Biochemist: A site lined largely with leucines, isoleucines and aromatic rings, with charged residues scattered among them, poses a problem of fit: how does a binder cover the oily surface without burying a charge? Our target is a hydrocarbon binding protein from Agrilactobacillus, and the binder is a 68-residue helical minibinder.

The target sequence is MSEKLLSQLDDITLGSSFAGITILRDLLLPDLLGKESDTILYWAGKQLAQKMPLPDLAGIQNFFVLVSFGNLTLLKQKGTQYEFELSGEPISQRLAVDPQADFQLETGFIAQQLQQQLGFVAEGISAPEKHAGQIKITIQTDPKDVVTPD

The starting design, our first baseline, is MLSEEEIKKLVLKRFAKGYDKYSPFFEAFYQEFIENPEKFEGHEGAVELLFLTFDVIIDEVEKYIKNN

Here is the predicted structure of the unmutated complex.
Amino acid sequence: MSEKLLSQLDDITLGSSFAGITILRDLLLPDLLGKESDTILYWAGKQLAQKMPLPDLAGIQNFFVLVSFGNLTLLKQKGTQYEFELSGEPISQRLAVDPQADFQLETGFIAQQLQQQLGFVAEGISAPEKHAGQIKITIQTDPKDVVTPD
Amino acid sequence: MLSEEEIKKLVLKRFAKGYDKYSPFFEAFYQEFIENPEKFEGHEGAVELLFLTFDVIIDEVEKYIKNN
């Protein structure tokens, strides 16, 4: 655990419910899961989406607000590629605790939801935006790789 | 990219090593949520999702144990 991250924990009031959630999500769970945490959390996001299928993009956006994943905005759809922006206070708070916080859980969830909604294999990646404390999530679908229902 | 079976084996390997160290903290946090839900007003969905994520991971470990 980096010295900078430990210093930031000393500055955060641990009595807030969101600070506790962030510590569990961004510090303890990755430490439990080890160096493959990114891969495991991407997979876990896909598992959650399988258990909680949503009907459309608006459903995904509403769910993201409900669970404090943030505000999900579709910026562009270029053929088979979907570019999302993830923003809002949950994003700022998580990046304040750990500037290296990952968003693999969210990315896997979106990829799996789109796969279920469209019927094609979908995979995603996330990256920080340069200037806004925002996250870009890119989902690539493959219409040649059809998912058979059930 | 790892197959689903490779991911399950990785989850089992990592979780077995770390679970006892961190599970009491996760369990204490959930008890605080149950006993004092008013402290979590506006964040109930986030708490529930966090523990569903934990349960997804544990569920694969428990399936492995039961089948062996």

Structural biologist: All structures and binding outcomes here are model predictions, not assay measurements. Each mutant is compared with the baseline, the best design so far.

Biochemist: What happens with F51G and L52V, in the binder's second helix?

Structural biologist: The calculation disfavors them. In the baseline, binder L52 lies against target M52, while F51 has no consistent partner on the target. The mutant cannot be placed reliably. Valine has less reach and glycine can loosen a helix, so either might be responsible.

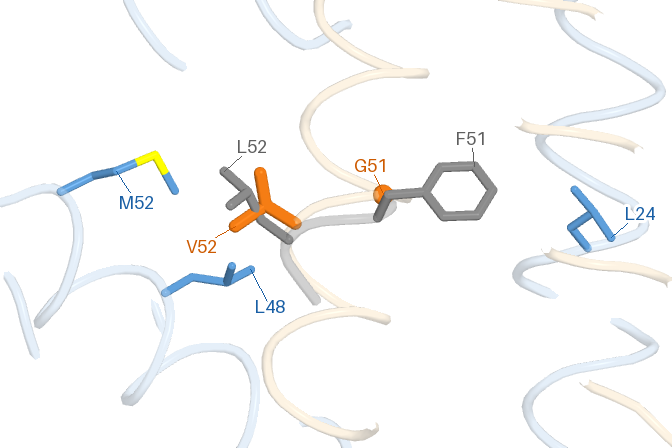
Binder edits L52V and F51G near target L24, L48 and M52, with old side chains gray, new ones orange and target residues blue. Dashes in these pictures mark polar contacts in a single prediction; the text goes by what most predictions agree on, which may be fewer bonds.

Biochemist: And I7A with R14K, in the first helix?

Structural biologist: This mutant comes out behind in the prediction. Binder I7 normally rests on target W43, and binder R14 lies along target L33 while forming a salt bridge with E36. No dependable pose emerges. Alanine offers the tryptophan less surface, and lysine keeps the charge without arginine's broad guanidinium group.

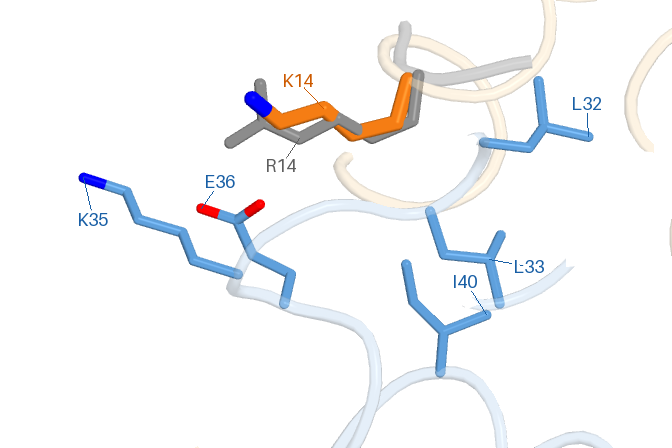
Binder edit R14K beside target L33, E36 and I40.

Biochemist: What about R14E with F15L?

Structural biologist: The predicted effect is negative, and the binder's placement becomes uncertain. Glutamate would put a negative charge where arginine paired with target E36, while leucine removes the ring that met target L32. Repulsion is plausible, but the edits are not separated.

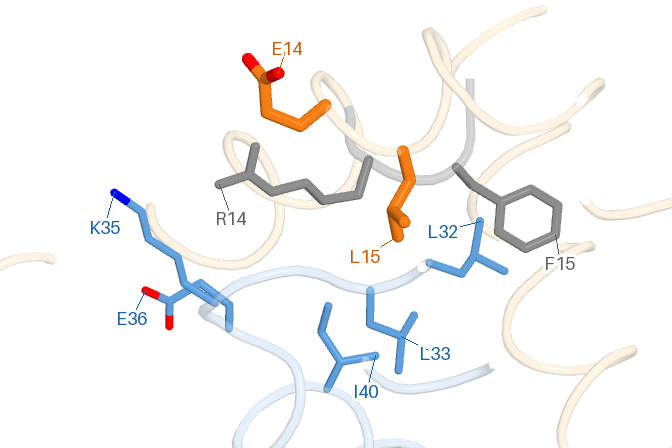
Binder edits R14E and F15L near target L32, L33 and E36.

Biochemist: How do L10Y and T53F fare?

Structural biologist: They are disfavored by the calculation. Binder L10 sits against target E36 and I40, and binder T53 against target L105. Both become bulky aromatics that may not fit, though without a trustworthy pose that remains an inference.

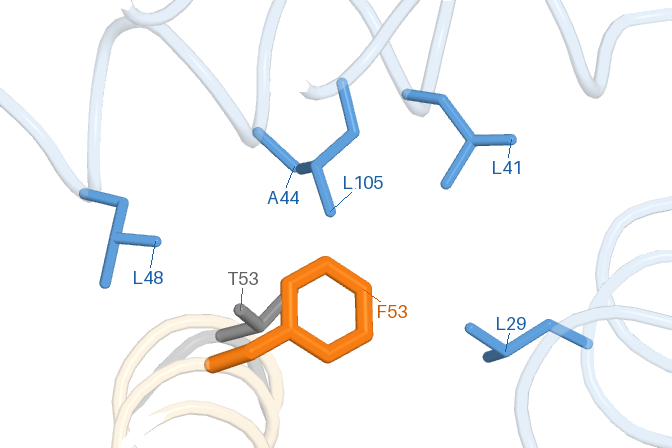
Binder edit T53F among target L29, L48 and L105.

Biochemist: Suppose we take L10R and Y22M.

Structural biologist: The modelled interface deteriorates, leaving no convincing arrangement. Arginine would bring a charge beside target I40, even with E36 nearby. Binder Y22 had covered target L28, D31 and L32 and hydrogen bonded to D31, which methionine is poorly equipped to do. I cannot tell which matters.

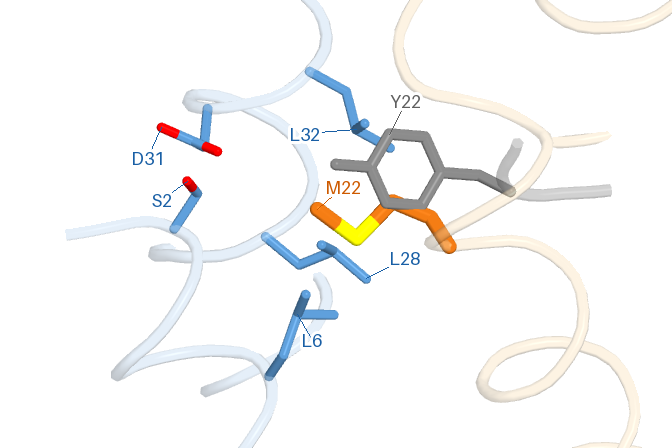
Binder edit Y22M near target L28, D31 and L32.

Biochemist: What does the prediction make of R14W with L52D?

Structural biologist: It puts the mutant behind, with its position unresolved. Tryptophan cannot form the salt bridge to target E36, and aspartate replaces a leucine facing target M52 with a charge. All three replacements of binder R14 have lost ground, although each had a companion edit.

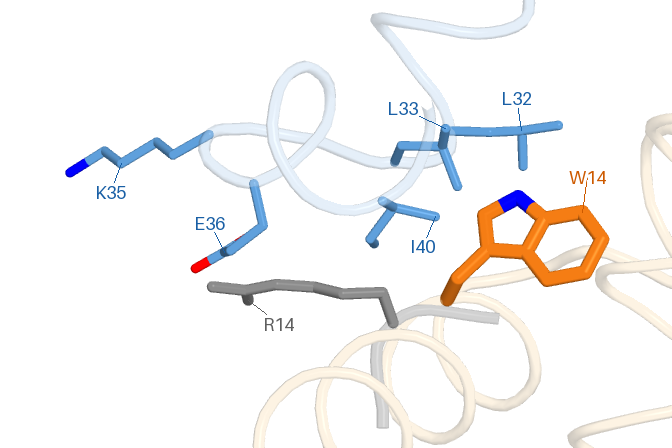
Binder edit R14W beside target L33, E36 and I40.

Biochemist: And H43K, in the binder's loop, with G45P, in the second helix?

Structural biologist: The prediction is essentially unchanged. Binder H43 leaned on target F18, whereas lysine only grazes target S17, I21 and S68. Proline settles against target L66 and V67, which glycine merely brushed. Binder A46 moves from target I21 to V67, so gains and losses may cancel.

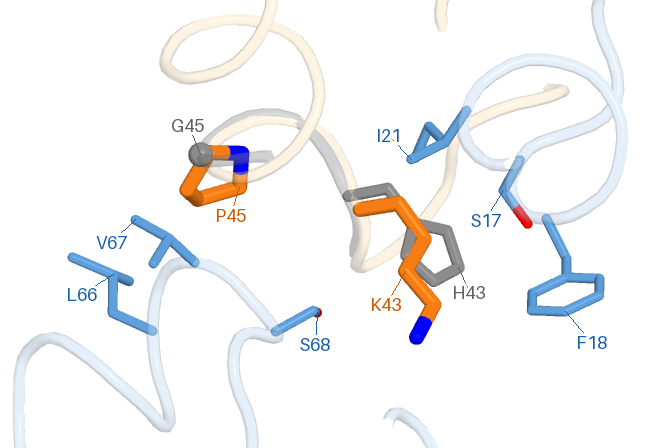
Binder edits H43K and G45P near target F18, I21, L66 and V67.

Biochemist: Where do K39N and V56I leave us?

Structural biologist: About level in the calculation. Binder loop residue 39 goes from skimming target S17 to making a backbone hydrogen bond with it. Isoleucine at binder 56 meets the same target residues as valine, W43, Q47, L48 and K51, so its extra carbon apparently adds little.

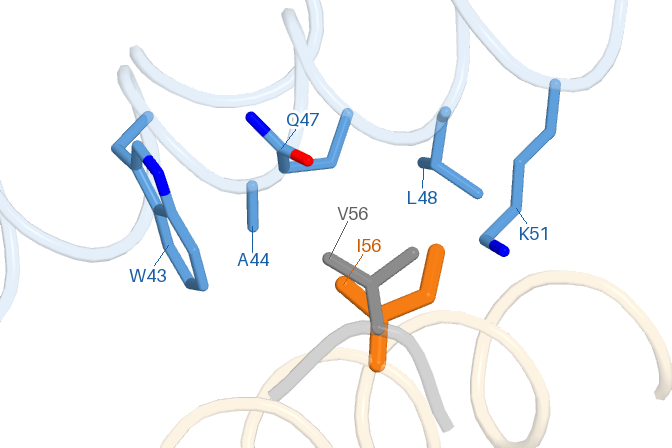
Binder edit V56I against target W43, Q47, L48 and K51.

Biochemist: What about V47A and I57L, both in the second helix?

Structural biologist: This mutant comes out ahead in the prediction and becomes the baseline. Alanine keeps valine's contact with target I21. Leucine trades isoleucine's packing against target L33 for light touches on L29, I40 and W43. Meanwhile, binder F54 reaches target L29, and binder R14 adds packing against target E36 and I40. Both edits remove beta branching, which may help the helix settle, but neither is isolated.

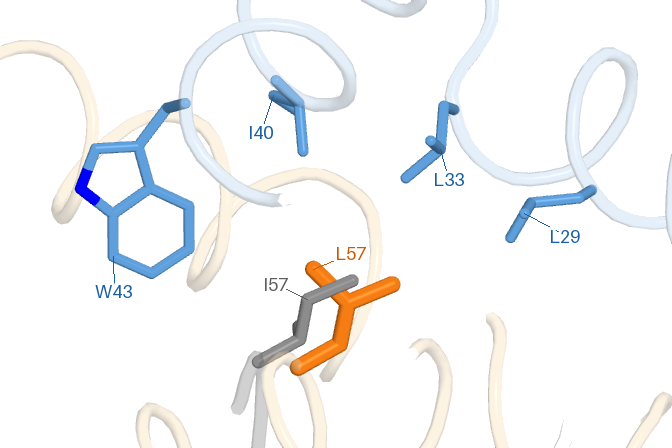
Binder edit I57L among target L29, L33, I40 and W43.

Biochemist: How about Y22L with G45P?

Structural biologist: The modelled interface improves, and both edits are carried forward. Binder Y22 had touched target M1, L28 and L32 and hydrogen bonded to D31; leucine keeps only L28. That shrinking footprint does not explain the gain, but it suggests the hydrogen bond is dispensable. Proline again lies against target L66 and V67, offering nonpolar surface that glycine lacks, though its earlier pairing was neutral.

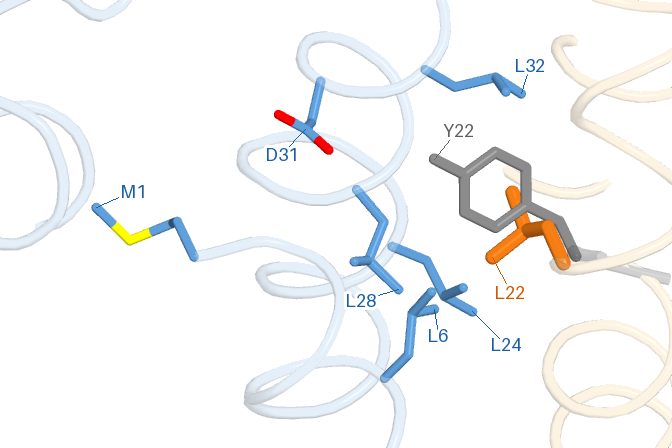
Binder edit Y22L near target M1, L28, D31 and L32.

Biochemist: And G18H, in the first helix, with L52M?

Structural biologist: The calculation strongly favors them, making this the new baseline. Binder G18 hardly reached target L32, while histidine packs against both L6 and L32. The binder's new methionine keeps target M52 and adds K51, perhaps through its flexible reach. Binder K21 and L22 now meet target L6, and binder E4 hydrogen bonds to target W43. Binder F15 gives up target L32 and L33, and binder L22 leaves target L28. The first helix seems to reseat, with credit belonging to the pair.

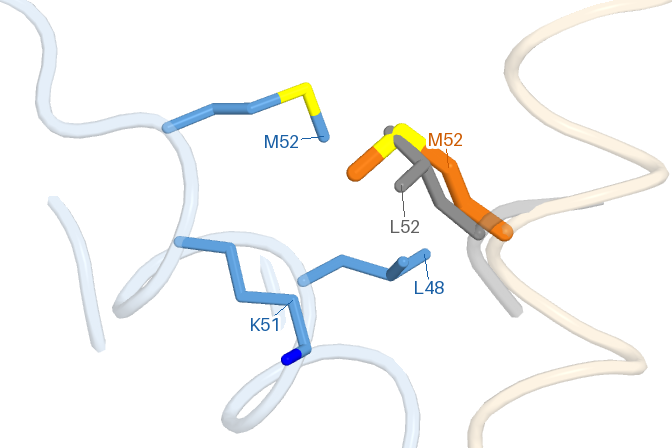
Binder edit L52M beside target L48, K51 and M52.

Biochemist: What follows from F25I with K39N?

Structural biologist: The predicted effect is negative. Binder F25 rested on target L9 and L24, but isoleucine only brushes L6, L9 and D10, and binder L22 loses target L6. Binder 39 stays peripheral, near target S16. Since K39N was part of a neutral mutant earlier, I suspect the missing ring.

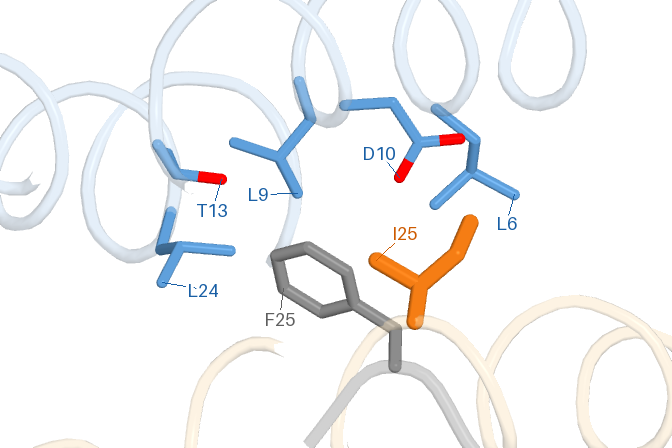
Binder edit F25I near target L6, L9, D10 and L24.

Biochemist: And if the edits are H43Y and L50A?

Structural biologist: The modelled interface deteriorates sharply. Tyrosine retains histidine's contact with target F18. Binder L50, however, nestled against target I21, L24 and R25, and alanine scarcely reaches I21 and R25. An unfilled hydrophobic space is the likelier cause, despite new contacts from binder A46 to target F18 and binder L57 to target L29.

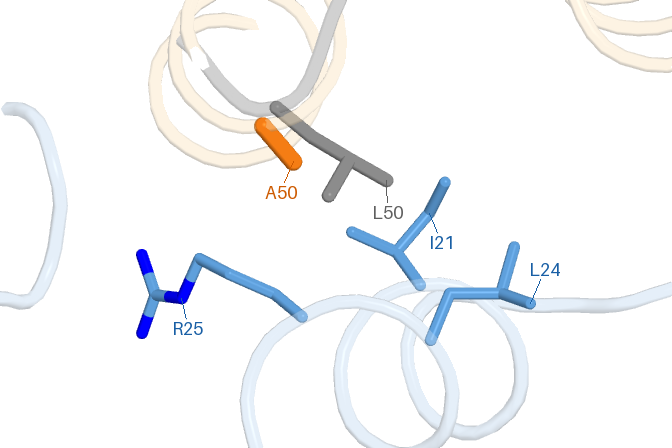
Binder edit L50A facing target I21, L24 and R25.

Biochemist: How does V11Y with K39R compare?

Structural biologist: It falls far behind in the prediction, and no credible binding geometry remains. Binder V11 fitted against target I40 and W43, where tyrosine may be too large. Binder K39 only skirted target S16 and keeps its charge as arginine, making it the weaker suspect.

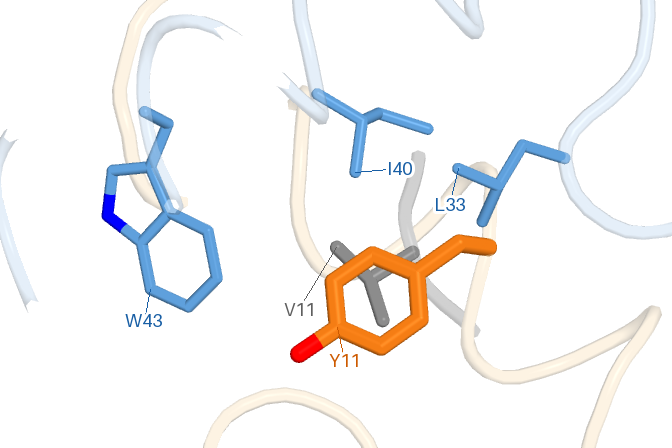
Binder edit V11Y near target L33, I40 and W43.

Biochemist: What about L10I and K21E, both in the first helix?

Structural biologist: They are heavily disfavored by the calculation. Isoleucine preserves the contacts with target E36 and I40, but glutamate loses those that binder K21 made with target L6 and L9. Lysine's long hydrocarbon stem probably suits those leucines better. Binder E4 and V11 also lose target W43, while binder R14 shifts from packing on target E36 to hydrogen bonding with the backbone of D31 and L32. Either edit could drive that rearrangement.

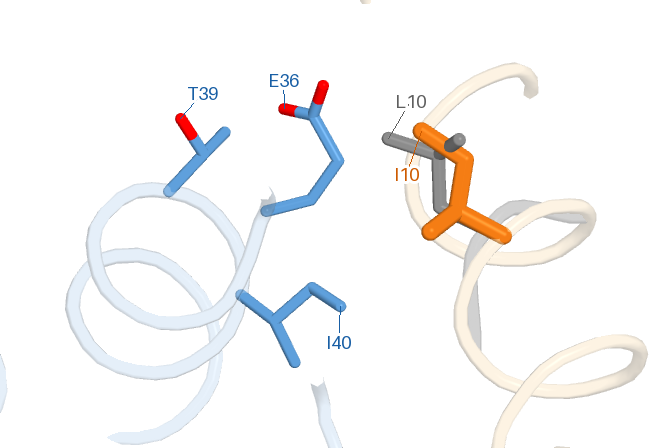
Binder edit L10I beside target E36, T39 and I40.

Biochemist: And E4L with E60R, one in each helix?

Structural biologist: The predicted effect is strongly negative, and the model cannot settle on a pose. Both binder glutamates engaged target W43, E4 by a hydrogen bond and E60 by packing. Leucine's side chain cannot make that bond, and arginine reverses the charge, so the tryptophan's surroundings may be disturbed from both sides.

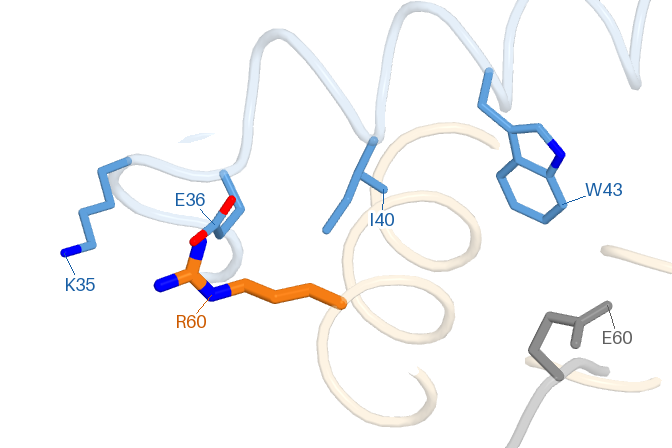
Binder edit E60R near target E36, I40 and W43, with the mutant laid onto the baseline's pose.

Biochemist: What do L49M and V56I do?

Structural biologist: They make no real difference to the prediction, so the baseline stands. Methionine covers the same target patch as leucine: L48, F63, V67 and F69. Isoleucine keeps target W43 and Q47, exchanging A44 for L48. Both positions seem to tolerate a similar hydrophobic side chain.

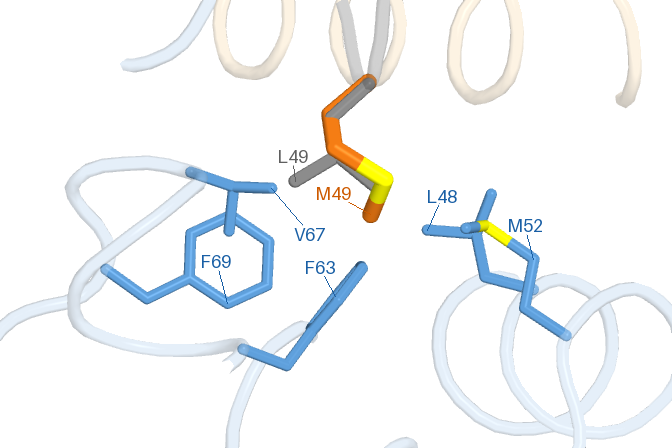
Binder edit L49M against target L48, F63, V67 and F69.

Biochemist: And F25I with L49V?

Structural biologist: That pair comes out behind in the prediction. Isoleucine packs against target L6, L9 and D10 this time, but again lacks phenylalanine's contact with L24. Valine keeps target F63, V67 and F69 while losing L48, which leucine and methionine both reach. Each may be too short.

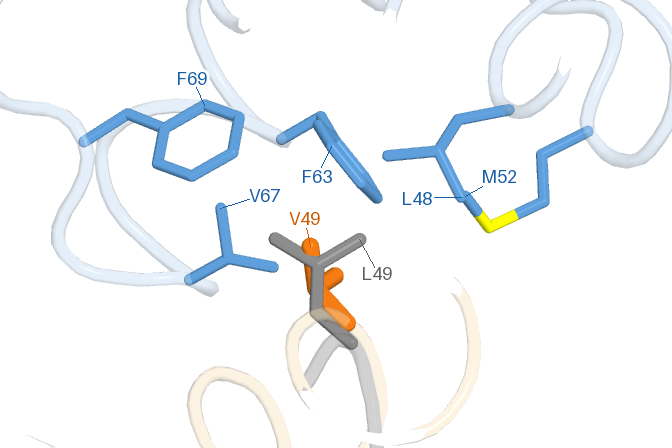
Binder edit L49V near target L48, F63, V67 and F69.

Biochemist: What about K8Y with F25I?

Structural biologist: The modelled interface deteriorates badly, with no reliable placement. Binder K8 lay against target W43, where a rigid tyrosine may fit poorly, and the ring spanning target L9 and L24 is gone again. Every mutant carrying F25I has lost ground, though it never appears alone.

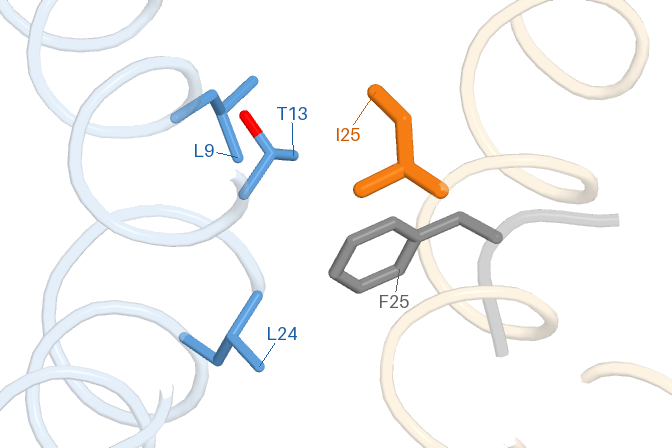
Binder edit F25I near target L9, T13 and L24.

Biochemist: Which design is best overall?

Structural biologist: The one carrying V47A, I57L, Y22L, G45P, G18H and L52M. It comes out far ahead of the start in the prediction, with a confidently modelled interface.

Its sequence is MLSEEEIKKLVLKRFAKHYDKLSPFFEAFYQEFIENPEKFEGHEPAAELLFMTFDVLIDEVEKYIKNN

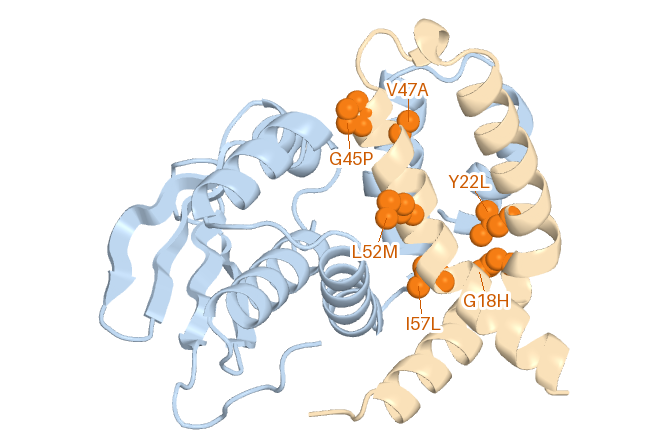
The whole final complex, with the target pale blue, the binder pale orange and side chains that differ from the start as orange spheres.

Biochemist: So what does this target want from a binder?

Structural biologist: The predictions favor broad nonpolar coverage with closely matched sizes, bearing in mind that every edit came paired. On the binder's second helix, that means leucine at 50 against target I21, L24 and R25, leucine or methionine at 49 for the patch around target F63, and methionine at 52 beside target K51 and M52. Proline at 45 covers target L66 and V67, while alanine at 47 and leucine at 57 are favored together.

On the first helix, they favor the ring of F25 across target L9 and L24, with H18, K21 and L22 gathered around target L6. Binder L10 and V11 supply aliphatic packing on target I40, and R14 lies along target L33 and E36. Target W43 is surrounded by binder I7, K8, V11, V56 and E60, with E4 accepting a hydrogen bond.

The calculations argue against shrinking binder 25, 49 or 50, putting large aromatics at 8, 10, 11 or 53, replacing R14, removing the glutamates around target W43, and placing acidic side chains at binder 21 or 52, where they would face the target's hydrocarbon surface.